Researcher: An arginine on a strand, with leucine and proline nearby, marks this site on the ferredoxin subunit of a Pseudomonas nitrite reductase or ring-hydroxylating dioxygenase.

The target is: MDFEKTVARSALPEGGKVVVEVRGHSILLCRLQGQVLAVQNRCTHAGSRLDSGLIAEGSIRCPLHGVRFDLHTGQCLNVRLGCAPLKCFATRETGDHIEVEAIEH

The starting nanobody is: QVQLQESGGGLVQAGGSLRLSCAASGSTFNILAMDWDRQAPGKQRELVATIFSDGLTDYADSVKGRFTISRDNAKNTVYLQMNSLKPEDTAVYYCNAFQQVGRGAFKYYWGQGTQVTVSS

This is the structural model for those sequences.
């Protein structure tokens, strides 16, 4: 599994989010309870970017219609909508930086 | 800014019913969705039901067919009708609202919660 160096650890405080680009993927990074989580930065409902949405209780809310996705699993919590899960990416913190799984586009 | 006040919780026997209310006050403009979440002791908070601004509703599988979310726009109040209650429905129930306050700008609001206890 290949990892790519991204933002500094300090760029992602607890409860924060930041967008990174890795191998053509737009990826939303979040820090929740000390953990760095990474999901695709595109809602599977209508294709909106997720970065302007809000995080609460381990989920992100899409800014377009308010659809909720679990940040640990990528699953759409509004099950009746039938949205595909968000793609999740492995992360690790090495030295002063956050590394993200590098998946070819 | 929006303030949310839950009410209607209490103690009820299994098989019984309760109706929760979430009254919204303040600038309730452009609320895109309102949810009920619940949290039982020692468990993670879980989504129970959603009502979207267009009136579409959604439910967790564990409550589908027993719970109904609805909205009275004249009162700025969202309801959760809970029928056929089971002991596993015991939890603190929280109302929340997701509001667009500008282009690319959003706010989340949470109520303080209301306790529902279902005895066997």
């Amino acid at each position: 599994m290949d990892f790519e160096k991204t933002v500094a650890r300090s760029a992602l405080p607890e409860g924060g989010k930041v967008v990174v680009e890795v191998r053509g993927h737009s990826i939303l990074l979040c820090r929740l309870q000390g953990q760095v989580l990474a999901v695709q930065n595109r809602c599977t409902h209508a294709g909106s970017r997720l970065d302007s949405g809000l995080i609460a209780e381990g989920s992100i809310r899409c800014p377009l219609h308010g659809v909720r996705f679990d940040l640990h699993t990528g699953q759409c919590l509004n099950v009746r909508l039938g949205c595909a899960p968000l793609k999740c990416f492995a992360t690790r913190e090495t030295g002063d930086h956050i590394e993200v799984e590098a998946i070819e586009h | 800014q929006v303030q949310l006040q839950e009410s209607g919780g209490g103690l009820v026997q299994a098989g019984g019913s309760l109706r929760l209310s979430c009254a919204a006050s303040g600038s309730t403009f452009n609320i895109l969705a309102m949810d009920w979440d619940r949290q039982a002791p020692g468990k993670q908070r879980e989504l129970v039901a959603t009502i979207f601004s267009d009136g579409l509703t959604d439910y967790a599988d564990s409550v589908k067919g027993r719970f109904t979310i609805s909205r009275d726009n004249a009162k700025n109040t969202v309801y959760l009708q809970m029928n056929s209650l089971k002991p596993e429905d015991t939890a603190v129930y929280y109302c929340n609202a997701f509001q667009q306050v500008g282009r690319g700008a959003f706010k989340y609001y949470w109520g303080q919660g209301t306790q529902v206890t279902v005895s066997s």

Modeller: Every structure and outcome here is a computed prediction, untested by experiment. Numbering runs sequentially along each chain, without an antibody scheme.

Researcher: In the binder's CDR2, Y59 only grazes target V79. What does Y59N do?

Modeller: This mutant is predicted to bind far better and becomes the working design. N59 hydrogen-bonds to target R80, while binder F52 gains contact with target H65, and binder F98 with target C62. The benefit may lie in how the whole interface settles.

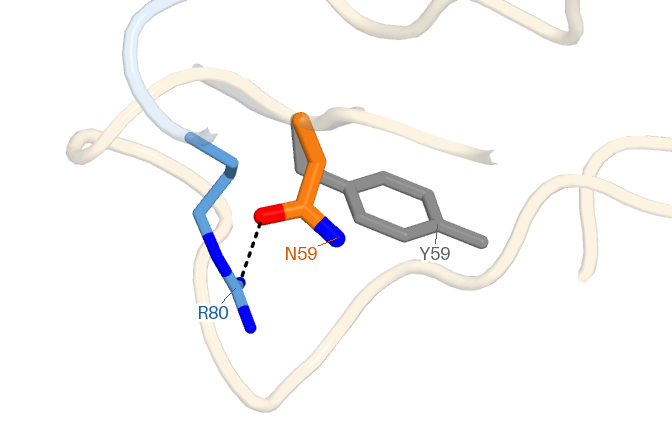
Y59N beside target R80, with the old side chain gray, the new one orange and the target blue. Here and below, any dashes link polar atoms that lie close in one sampled model; the discussion ignores those that don't recur across predictions.

Researcher: Binder D58 lies against target N78 and R80, hydrogen-bonding to N78 and the backbone of V79 and R80. And D58N?

Modeller: The modelled interaction gets much weaker, with no reliable placement of the binder. The carboxylate probably suits backbone NH groups in that helical turn better than a neutral amide does.

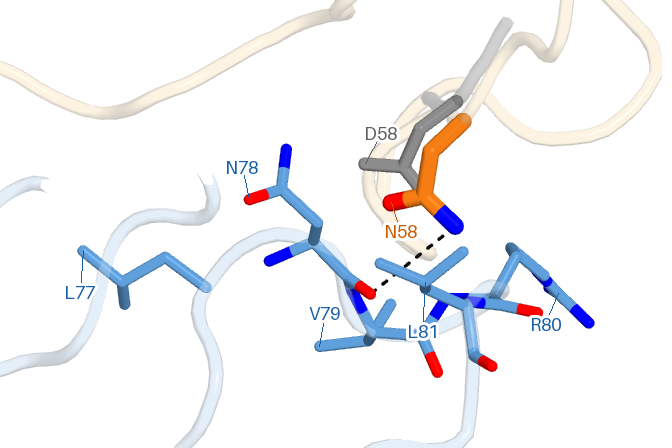
D58N with target residues L77 to L81.

Researcher: In CDR3, Y108 rests on target L54, A56 and R61 and hydrogen-bonds to that arginine. How does Y108L fare?

Modeller: It is favored by the calculation and carried forward. Leucine only brushes the same residues, so the hydrogen bond seems dispensable, but the contacts don't explain the gain.

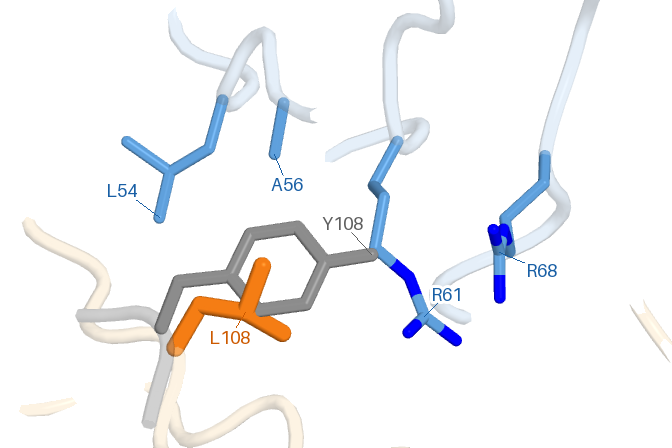
Y108L with target L54, A56, R61 and R68.

Researcher: F98, also in CDR3, covers target L54, R61, C62, P63 and G66. What about F98L?

Modeller: Predicted binding is far worse. Leucine retains only target L54 and R61, and binder N59 loses its bond to target R80. A broad ring apparently spans this patch as leucine cannot.

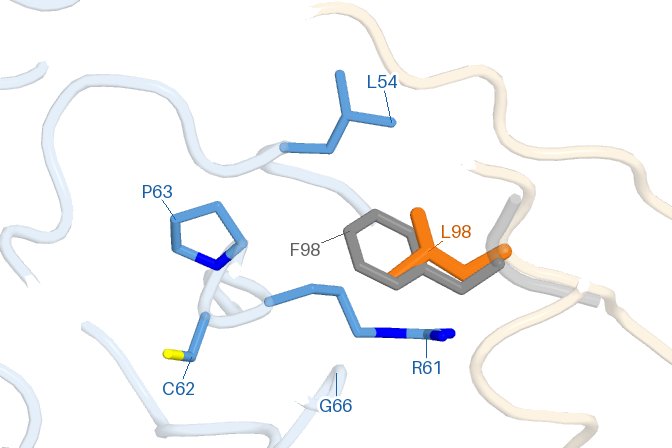
F98L with target L54, R61, C62, P63 and G66.

Researcher: L32 in CDR1 lightly touches target P63, L64 and H65. What happens with L32G?

Modeller: The calculation strongly disfavors it and finds no dependable pose. Such light contacts hardly explain that; glycine may make the loop too flexible.

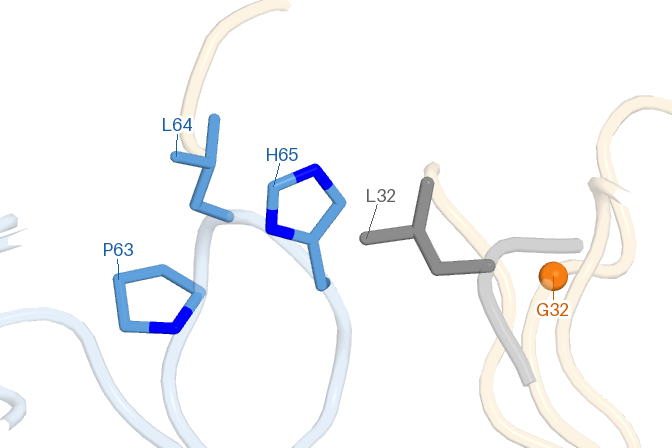
L32G near target P63, L64 and H65.

Researcher: D35 in CDR1 forms salt bridges with target R61 and R68. And D35W?

Modeller: That mutant is predicted to bind much worse, and its placement is uncertain. Tryptophan is probably too bulky beside the arginines.

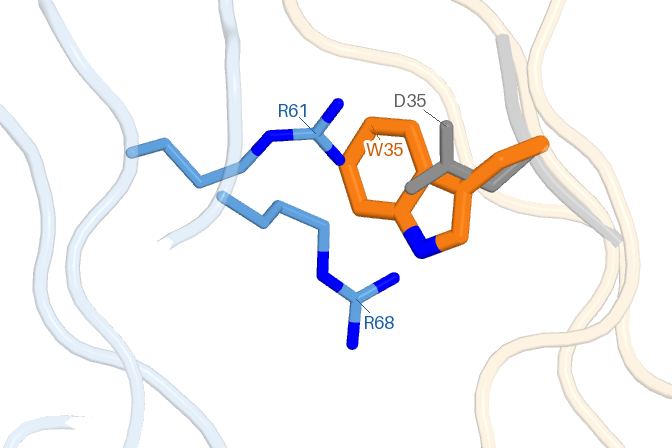
D35W laid onto the earlier design's pose, with target R61 and R68.

Researcher: Binder A33 skims target R61, H65 and G66. Does A33V change anything?

Modeller: The modelled interaction stays about the same, so alanine remains. Valine sits against target G66 while binder F98 loses target P63, perhaps an even trade.

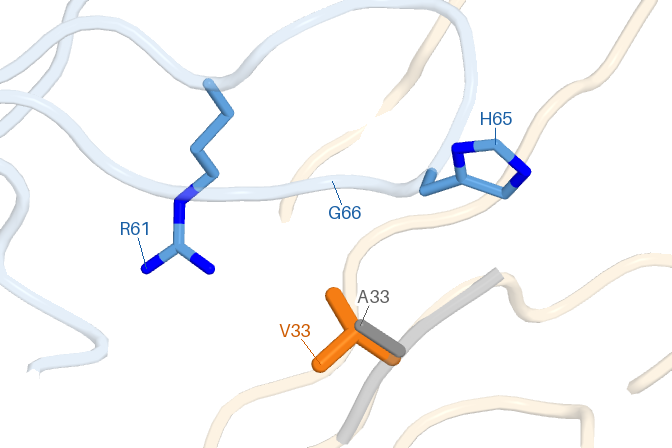
A33V with target R61, H65 and G66.

Researcher: F52 in CDR2 nestles against target H65, V67, N78 and L81. What follows from F52T?

Modeller: A far weaker modelled interaction. Threonine just reaches target H65, the hydrogen bonds from binder D58 to target N78 and binder N59 to target R80 disappear, and binder F98 leaves target P63. A short, branched side chain seems a poor fit here.

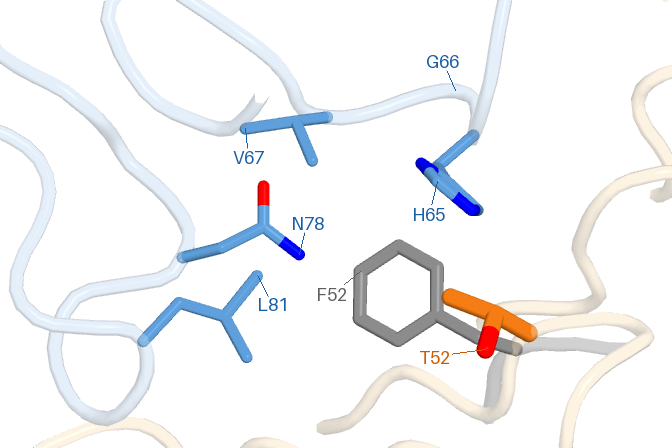
F52T with target H65, G66, V67, N78 and L81.

Researcher: Back at binder D58, which bonds to target N78 and the adjoining backbone, what does D58S give?

Modeller: It is predicted to bind worse. Serine touches target N78 and L81 but makes none of those bonds, probably being too short and uncharged. Binder N59, F98 and F106 also lose contacts.

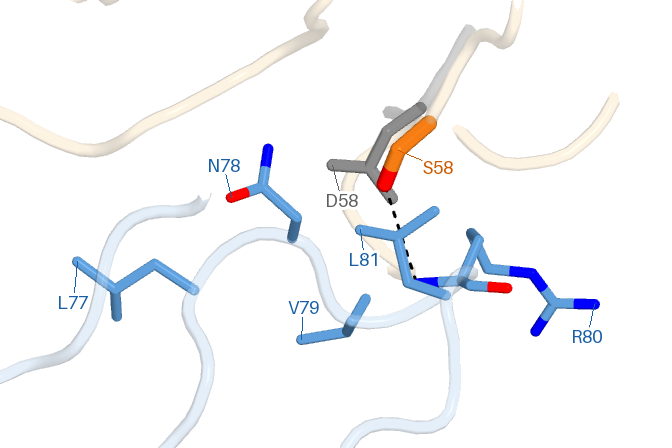
D58S with target residues L77 to L81.

Researcher: And D58E, lengthening the acid that faces target N78, V79 and R80?

Modeller: It is heavily disfavored by the calculation. Glutamate keeps the backbone bonds but loses the one to target N78, and binder N59 releases target R80. Charge alone appears insufficient, though the contacts don't explain why serine is better tolerated.

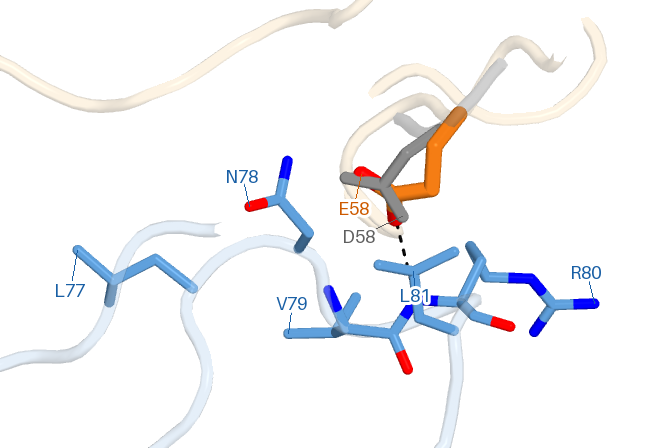
D58E with target residues L77 to L81.

Researcher: K107 in CDR3 makes only glancing contact with target L54. How about K107E?

Modeller: Predicted binding is essentially unchanged, and lysine stays. Glutamate grazes the same leucine. The bond from binder N59 to target R80 goes, suggesting that it contributes little by itself.

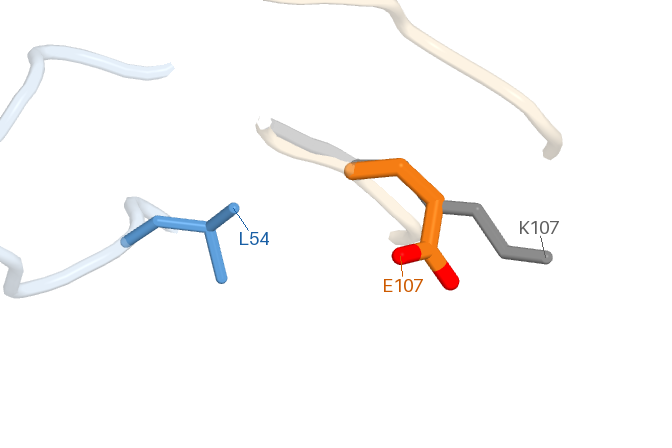
K107E near target L54.

Researcher: What if F98D replaces the binder ring lying over target L54, R61, C62, P63 and G66?

Modeller: The modelled interaction gets far weaker, and no trustworthy pose emerges. Despite the nearby arginine, this patch seems to need nonpolar cover, and burying a carboxylate is costly.

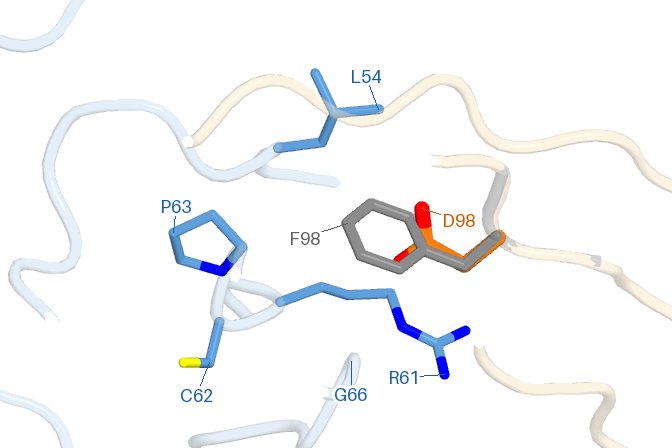
F98D laid onto the earlier design's pose, with target L54, R61, C62, P63 and G66.

Researcher: And K107R, at the binder lysine that skirts target L54?

Modeller: The calculation is indifferent, so the substitution isn't kept. Arginine has the same faint contact, as expected of a side chain facing mostly solvent.

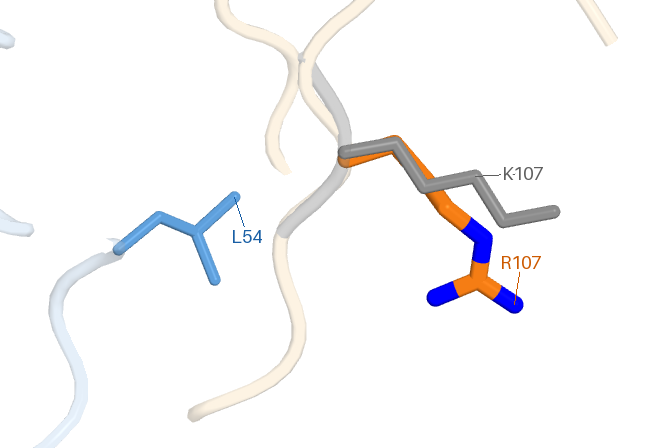
K107R near target L54.

Researcher: D35L puts leucine where the binder's aspartate pairs with target R61 and R68. The result?

Modeller: Much worse predicted binding, without a settled pose. As with tryptophan, a larger nonpolar group may crowd the arginines.

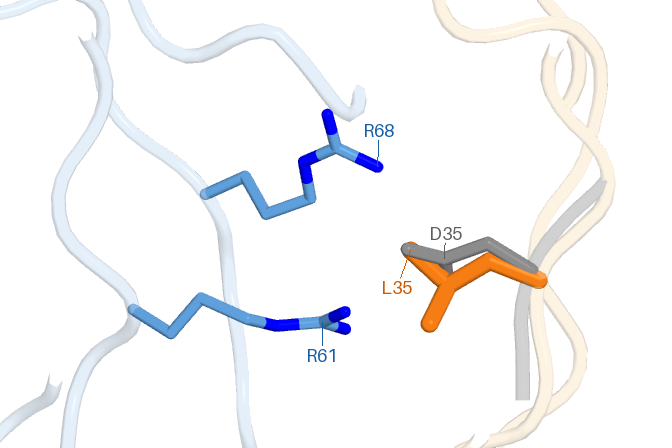
D35L laid onto the earlier design's pose, with target R61 and R68.

Researcher: What about F52M, replacing the binder ring against target H65, V67, N78 and L81?

Modeller: It is predicted to bind about as well, and phenylalanine stays. Methionine touches all those residues lightly, although binder D58, N59 and F98 lose the same contacts as with threonine. Its long, flexible chain may fill enough of the ring's space.

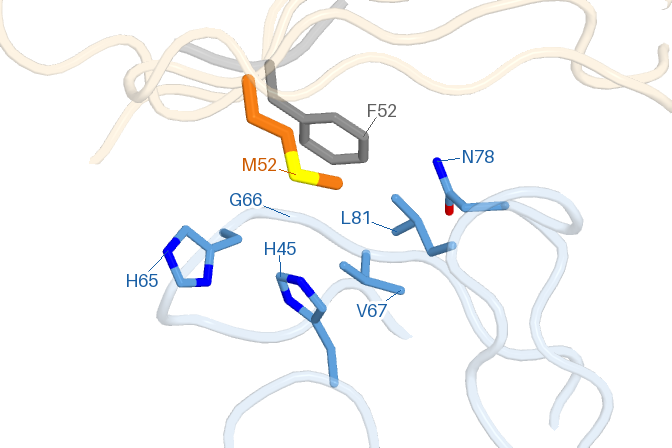
F52M with target H45, H65, G66, V67, N78 and L81.

Researcher: And D35S, at the binder aspartate bridging target R61 and R68?

Modeller: The modelled interaction gets stronger, and this becomes the working design. Serine scarcely reaches target R68, and binder N59, F98 and F106 lose their respective contacts with target R80, P63 and L54, so contacts don't explain the gain. Perhaps a small polar group fits without the cost of stripping water from a charge.

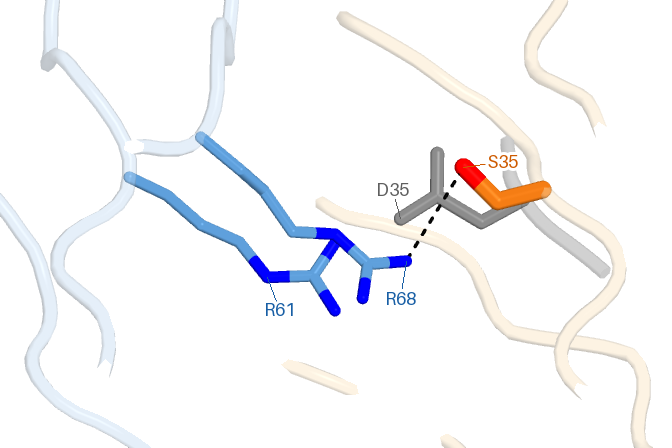
D35S with target R61 and R68.

Researcher: F106 in CDR3 now leans on target S52 and P63. What does F106E do?

Modeller: It is disfavored by the calculation. Glutamate keeps target P63 but loses S52. Binder L32 gains packing with target H65, and binder Q100 bonds to the backbone of target P63, but these apparently don't make up for the ring.

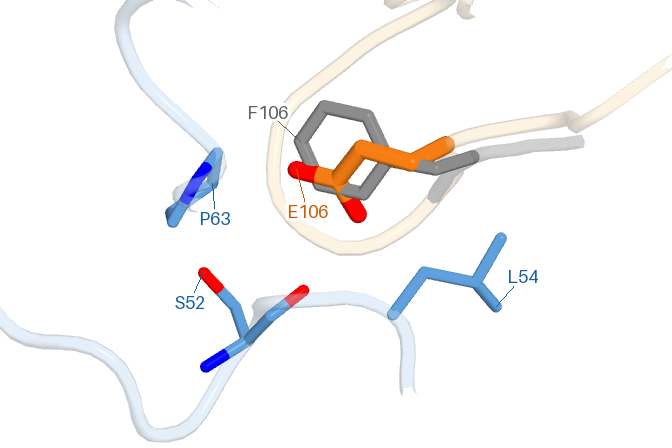
F106E with target S52, L54 and P63.

Researcher: Binder K107 still just brushes target L54. And K107A?

Modeller: The modelled interaction holds steady, and lysine is retained. Alanine's contact is equally marginal, so neither charge nor length seems important here.

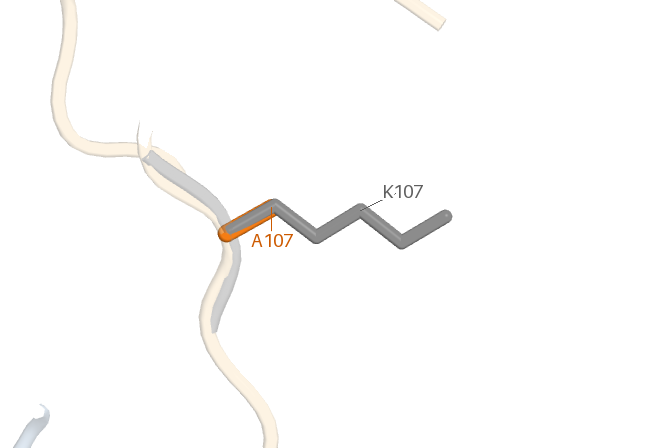
K107A, with no target residue close enough to be drawn.

Researcher: How does F52I fare, where the binder's ring meets target H65, V67, N78 and L81?

Modeller: This mutant is predicted to bind far worse. Isoleucine keeps only target H65, and binder L56 loses target L81. Like threonine and unlike methionine, it branches next to the backbone, so shape and reach probably matter more than hydrophobicity alone.

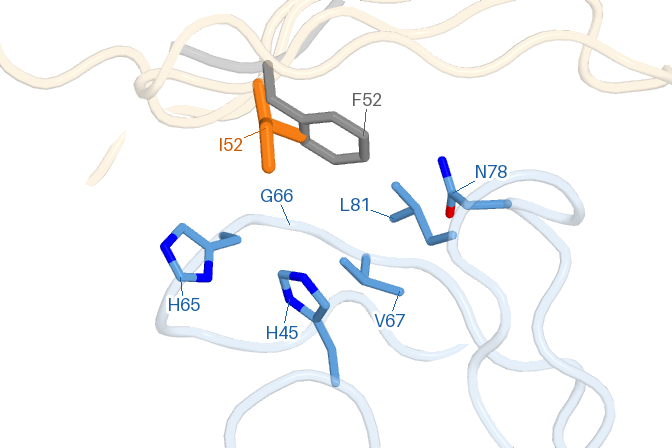
F52I with target H45, H65, G66, V67, N78 and L81.

Researcher: Which design comes out best overall?

Modeller: Y59N+Y108L+D35S, which is predicted to bind far better than the start, with a confidently modelled interface.

Its sequence is: QVQLQESGGGLVQAGGSLRLSCAASGSTFNILAMSWDRQAPGKQRELVATIFSDGLTDNADSVKGRFTISRDNAKNTVYLQMNSLKPEDTAVYYCNAFQQVGRGAFKLYWGQGTQVTVSS

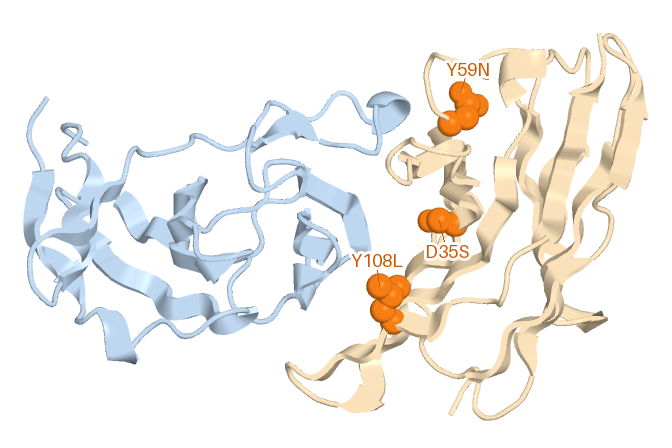
The final complex, with the target pale blue, the binder pale orange and the side chains that differ from the start as orange spheres.

Researcher: So what does this target want from a binder?

Modeller: The predictions favor aromatic rings at binder 98, over target L54, R61 and G66, and at binder 106, against target S52 and P63. At binder 52 they favor phenylalanine or methionine, reaching across target H65, V67, N78 and L81. At binder 58 they prefer aspartate, bonded to target N78 and the backbone of V79 and R80. They also favor binder N59, L108 and a small, polar S35, while position 107 is tolerant.

In the final model, binder D37 and R45 form salt bridges with target R68 and E57 respectively, and binder T50 and N96 hydrogen-bond to target N78 and R61, though no substitution tests these.

In the binder, the calculation disfavors large nonpolar groups at 35, glycine at 32, branching near the backbone at 52, loss of the rings at 98 and 106, and even close relatives of aspartate at 58. Despite the site's arginines, the predictions favor an acid only where its geometry fits.